Designing a minibinder for small ribosomal subunit protein uS5

The target is small ribosomal subunit protein uS5: MAGPQRRGSGAGGGERRDRKGRDGGPAAEKTAYVERVVAINRVAKVVKGGRRFSFTALVVVGDGDGTVGVGYGKAKEVPAAIAKGVEEAKKSFFKVPRIQGTIPHPITGERAAGVVLLKPAAPGTGVIAGGPVRAVLECAGVHDILSKSLGSSNAINIVHATVAALKGLQRPEEIAARRGLPLEDVAPAALLRARAGAGA

The starting binder: LSRNYSKEELIEILKRMVALIRKAGVVGFDLEEDFTQAELRFMVEQAVAALEYNGSSDPEFGKEVERLFRELFN

All structures and outcomes here come from computation, not from experiment.

Does Met43Trp cost us anything in binding to the target? Yes, predicted binding falls. Met43, in the binder's second helix, lies against target Arg42 and Phe55. The mutant cannot be placed reliably, perhaps because tryptophan is too bulky there. The starting binder remains the template, the best design so far, from which the next mutant is made.

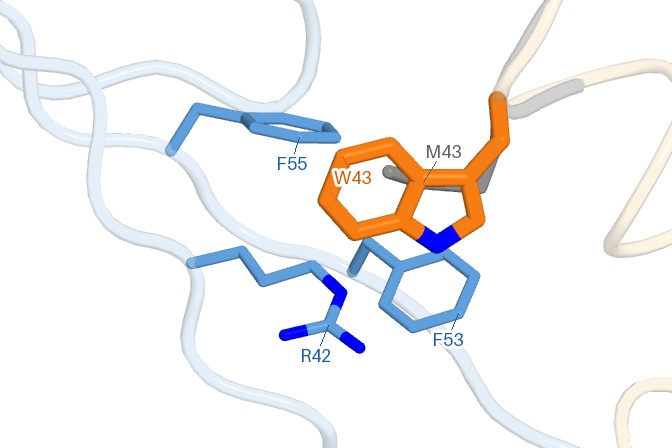
Met43Trp is overlaid on the template's pose, with the old side chain gray, the new one orange, and target Arg42, Phe53 and Phe55 blue. These views use one predicted model apiece and draw its polar contacts as dashes; the text counts only contacts that most of the models share.

In the model, do Val27Gln and Phe35Met together tighten or loosen the complex? They tighten it. Both sit in the binder's loop. Gln27 keeps the backbone hydrogen bonds to target Val38 and Ile40 but leaves Ala155, while Met35 keeps target Arg42 but leaves Arg51 and Phe53. Although binder Phe29 now reaches target Val78, the contacts do not readily explain the gain. This mutant becomes the template.

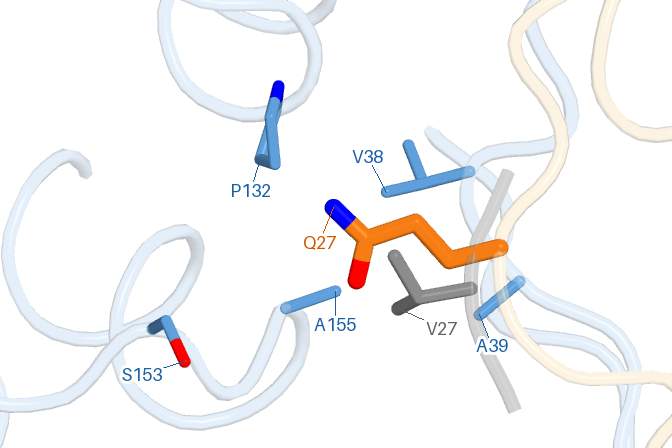
Val27Gln is shown near target Val38, Ala39 and Ala155.

Is the mutant with Val26Met and Gln46Val expected to keep, gain or lose binding? It is likely to lose a great deal. Binder Val26 touches target Val37, Ala39 and Ile40, and Gln46, in the binder's second helix, hydrogen bonds to the backbone of target Val78. Valine's side chain cannot make that bond, but no dependable structure emerges, and either replacement could be responsible.

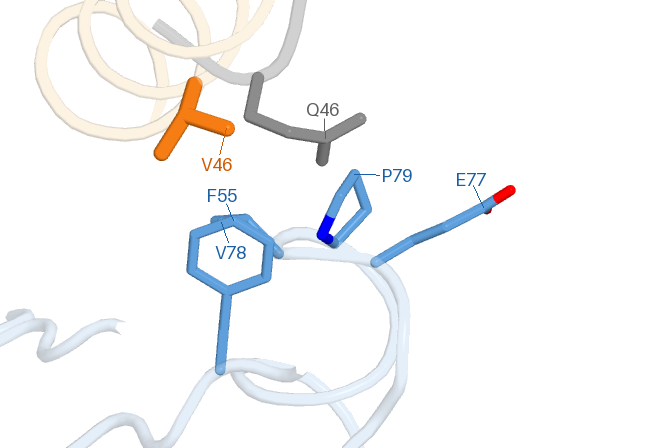
Gln46Val is shown near target Phe55, Glu77, Val78 and Pro79.

Suppose we introduce Phe29Glu: what happens to binding? Predicted binding drops sharply. In the loop, Phe29 rests against target Ile40 and Val78 and shares a backbone hydrogen bond with Ile40. Glutamate only grazes the target, and the binder shifts. A charge probably suits this hydrophobic patch poorly.

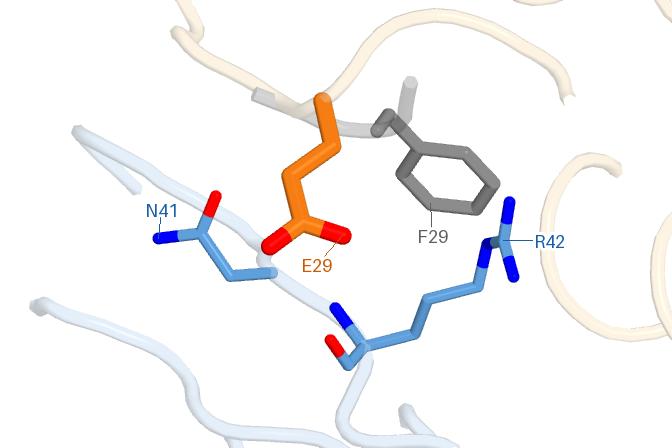
Phe29Glu is shown near target Asn41 and Arg42, with the template overlaid on the new pose.

Do Val26Lys and Asp30Tyr cost us any binding? Yes, the predicted loss is large. Tyr30 gains a hydrogen bond to target Arg42, but Lys26 gives up valine's close fit against the target's strand. The binder moves, and its residues 27 and 29 lose their backbone bonds to target Val38 and Ile40, which plausibly outweighs the new contact.

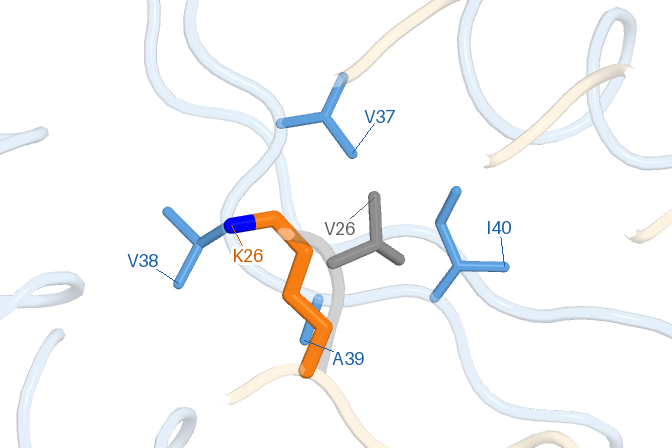
Val26Lys is shown beside target Val37 through Ile40.

Do Asp34Glu and Gln46Tyr tighten or loosen the modelled complex? They loosen it greatly. The template's loop residue Asp34 forms a salt bridge with target Arg51, and its Gln46 fits against target Phe55 and Glu77. Glutamate keeps the charge while tyrosine adds a bulky ring, but the mutant's placement is too uncertain to show which matters.

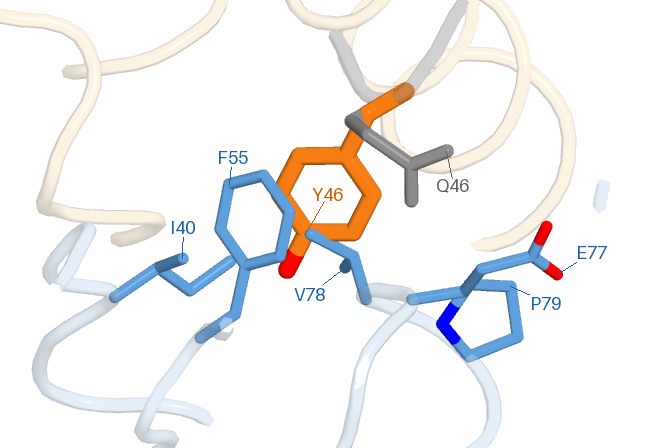
Gln46Tyr is overlaid on the template's pose near target Phe55, Glu77 and Val78.

Should we expect Tyr53Trp with Ser56Leu to keep, gain or lose binding? This second-helix pair is likely to lose binding. Trp53 still meets target Val37 and Ile82 but lacks tyrosine's hydrogen bond to target Glu35, and the binder shifts. Position 56 makes no lasting contact either way, so the lost bond is a possible cause.

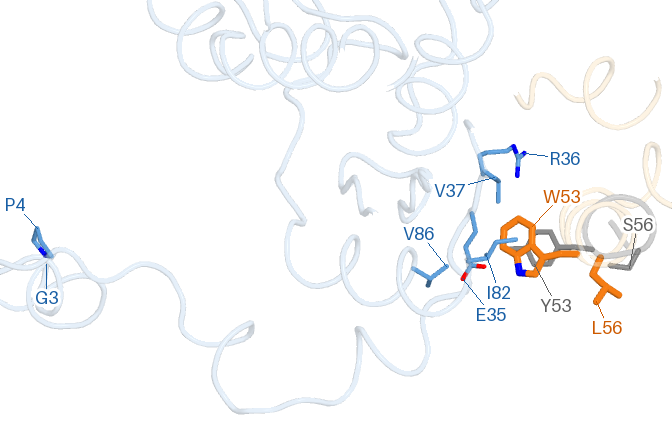
Tyr53Trp and Ser56Leu are shown with target Glu35, Val37 and Ile82.

What happens to binding if we introduce Ala50Leu? Predicted binding rises greatly. Ala50, in the second helix, hardly reaches target Ile40 and Val78, whereas leucine settles against both, apparently filling a hydrophobic gap. Binder Phe29 gives up target Val78, and binder Met35 gains target Phe53. This mutant becomes the template.

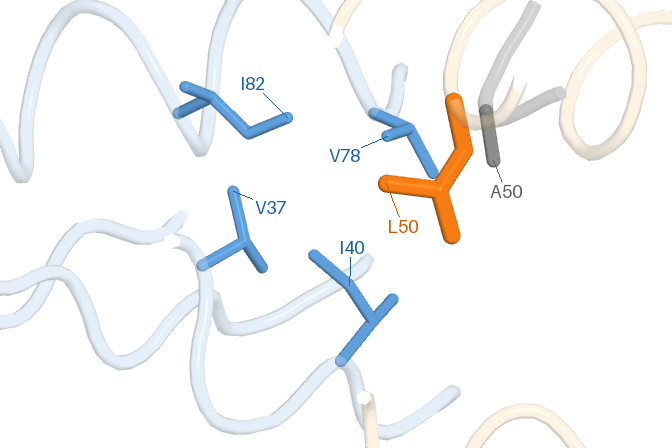
Ala50Leu is shown with target Val37, Ile40, Val78 and Ile82.

Is there a cost in binding to Val26Leu with Gln27Ile? Yes, a heavy one is predicted. Leu26 touches target Val37 and Val38 but no longer Ala39 or Ile40, and Ile27 loses the backbone bond to target Val38. The loop seems to fit the strand less well, even though both new side chains are hydrophobic.

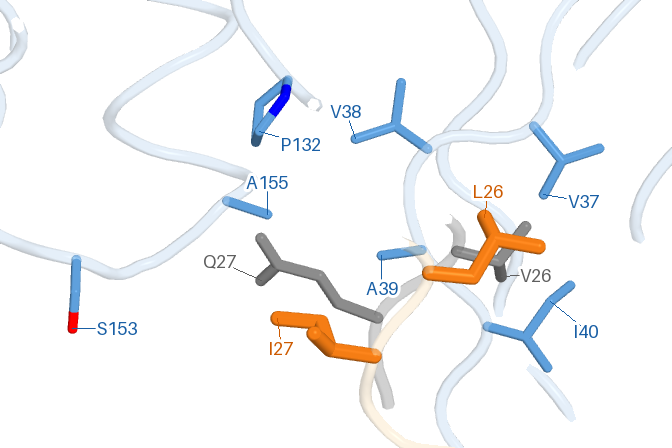
Val26Leu and Gln27Ile are shown along target Val37 through Ile40.

In the model, do Phe42Tyr and Gln46Ile tighten or loosen the complex? They loosen it severely, leaving no trustworthy arrangement. Phe42, in the binder's second helix, contacts target Phe53, Phe55 and Glu77. Tyrosine brings a hydroxyl to this largely aromatic cluster, while isoleucine removes the amide that bonds to target Val78. Either could hurt.

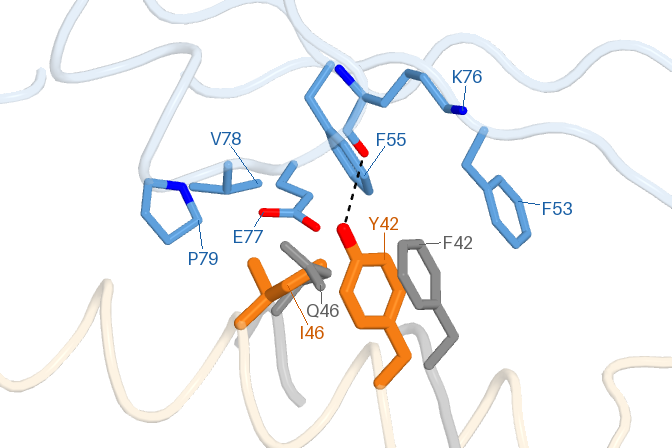
Phe42Tyr and Gln46Ile are shown with target Phe53, Phe55, Glu77 and Val78.

Is the mutant with Gly28Met and Tyr53His expected to keep, gain or lose binding? It is likely to lose much of it. Met28, in the loop, only brushes target Ile40. The smaller His53 retains target Ile82 but loses Val37 and the hydrogen bond to Glu35, while binder Val26 slips off target Ile40. Both loop and helix may contribute.

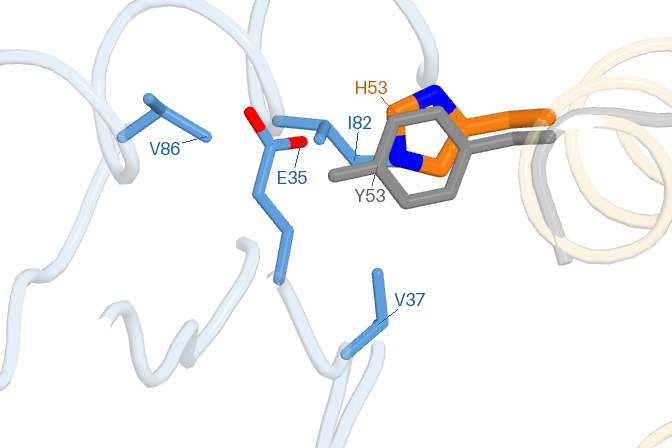
Tyr53His is shown with target Glu35, Val37, Ile82 and Val86.

Suppose we introduce Asn54Leu and Ser57Leu: what happens to binding? It is predicted to increase. In the template, these polar residues late in the second helix hardly engage the target. Leu54 now leans on target Val37 and Leu57 on target Glu35, probably extending the buried surface. The pair is carried forward in the new template.

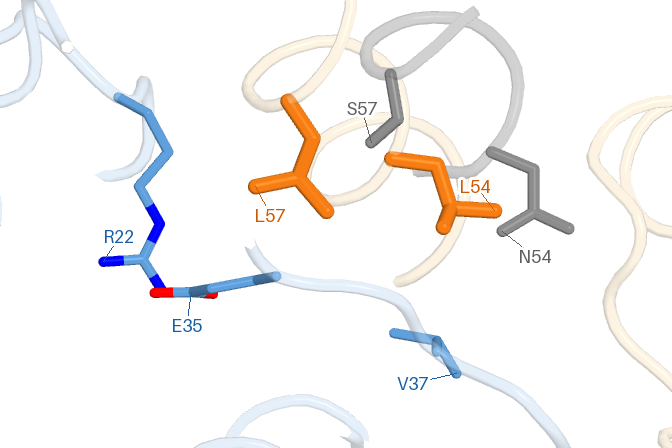
Asn54Leu and Ser57Leu are shown with target Arg22, Glu35 and Val37.

Does Leu54Trp cost us anything? Yes, predicted binding falls steeply. Tryptophan keeps the contact with target Val37 and adds target Arg36, while binder Met35 loses target Arg42. These small changes do not explain so large a loss, though the big ring may be hard to accommodate.

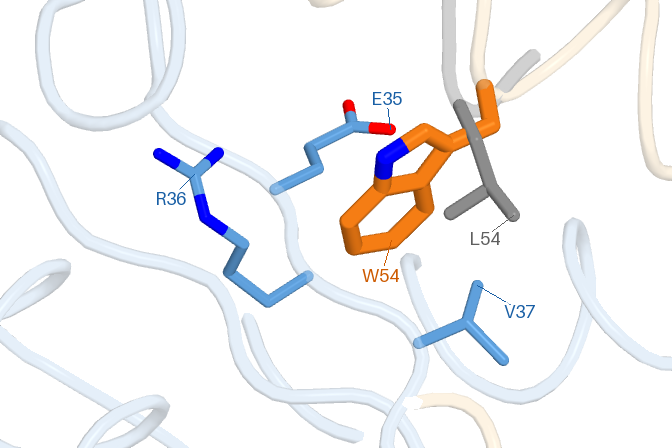
Leu54Trp is shown beside target Glu35, Arg36 and Val37.

Do Gln46His and Ser56Trp tighten or loosen the computed complex? They loosen it greatly. His46 touches target Phe55, Glu77 and Val78, just as glutamine does, but makes no hydrogen bond to the Val78 backbone. Since binder position 56 stays out of the interface, the missing bond is the likelier cause.

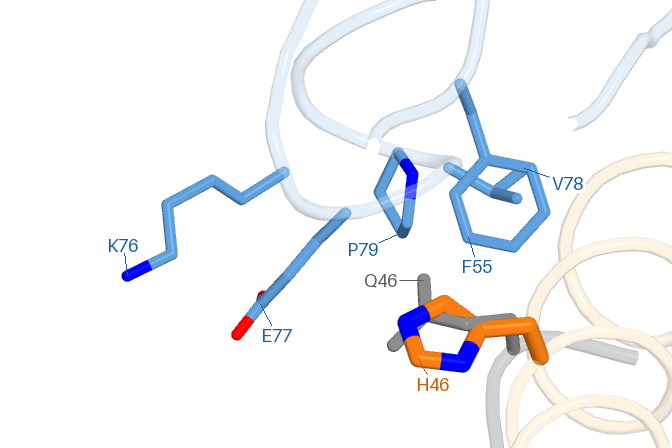
Gln46His is shown with target Phe55, Glu77 and Val78.

Should Gly25Met with Gln46Ile keep, gain or lose binding? A large loss is expected. Gly25, in the loop, only skims target Val37 and Val38, and the mutant has no reliable bound structure. Its replacements cannot be separated, but losing binder Gln46 again accompanies a steep decline.

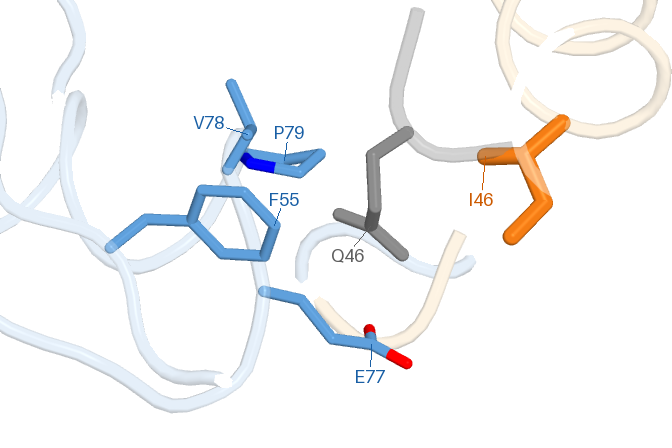
Gln46Ile is overlaid on the template's pose near target Phe55, Glu77 and Val78.

What happens to binding with Val48Ile? Predicted binding stays about level. Neither side chain at this second-helix position holds a contact with the target, which may be why the extra carbon matters little, although the binder shifts. The template keeps Val48.

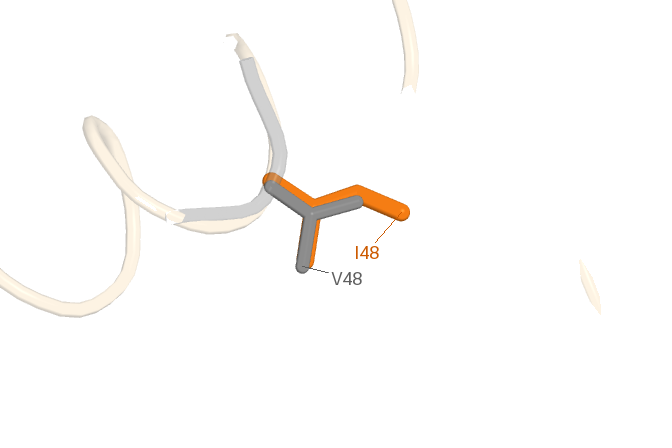
Val48Ile is shown with no target residue close enough to draw.

Does Met35Tyr cost us any binding? No, predicted binding holds. Tyrosine keeps the loop's contacts with target Arg42 and Phe53, and adds a hydrogen bond to Arg42 and a contact with target Arg51. These additions bring no clear benefit, so the template keeps Met35.

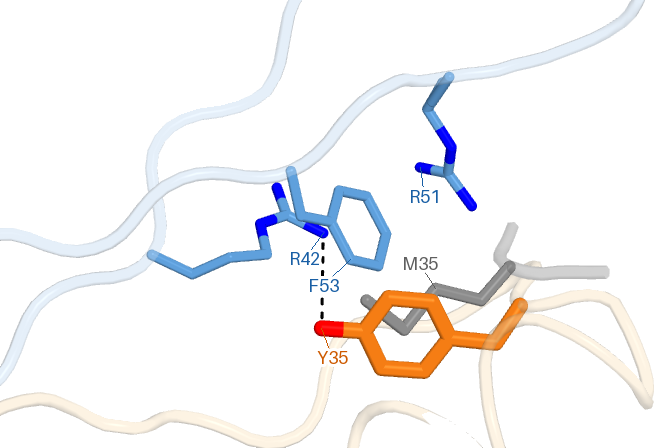
Met35Tyr is shown with target Arg42, Arg51 and Phe53.

In the model, do Gln27Ile and Asp30Ser tighten or loosen the complex? Neither; it is about as tight as before. Ile27 keeps the backbone bonds to target Val38 and Ile40 and reaches Ala39 and Ala155, while Ser30 loses a hydrogen bond to target Arg42. Tolerance of Ile27 here suggests that Val26Leu drove the loss when those two were paired. The template is unchanged.

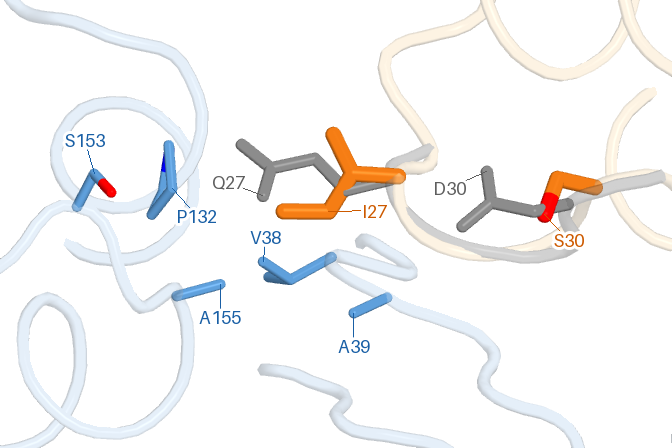
Gln27Ile and Asp30Ser are shown with target Val38, Ala39 and Ala155.

The best design carries Val27Gln, Phe35Met, Ala50Leu, Asn54Leu and Ser57Leu, and is predicted to bind far better than the start, with a confidently modelled interface. Its sequence is: LSRNYSKEELIEILKRMVALIRKAGVQGFDLEEDMTQAELRFMVEQAVALLEYLGSLDPEFGKEVERLFRELFN

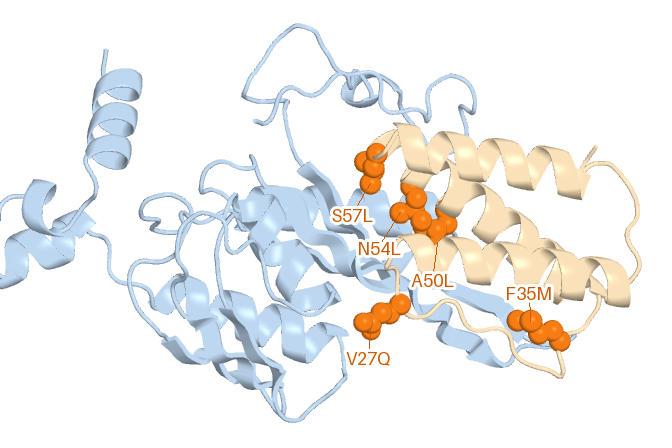
The final complex shows the target in pale blue, the binder in pale orange, and side chains that differ from the start as orange spheres.

Against this target, the predictions favor a loop whose backbone, at binder positions 27 and 29, pairs with target Val38 and Ile40, supported by a compact valine at 26 and a hydrophobic ring at 29. Binder position 27 accepts glutamine or isoleucine, and 35 methionine or tyrosine. Binder Glu32 and Glu39 supply negative charge for the patch formed by target Arg42 and Arg51.

Along the second helix, they favor Phe42 and Met43 against target Phe53 and Phe55, leucine at 50 against target Ile40 and Val78, and the leucine pair at 54 and 57. They also favor keeping the hydrogen bonds from binder Gln46 to the backbone of target Val78 and from binder Tyr53 to target Glu35. They disfavor tryptophan at 43 or 54 and glutamate at 29. On the weaker evidence of paired replacements, they also disfavor enlarging binder Val26 or replacing its Gln46 or Tyr53.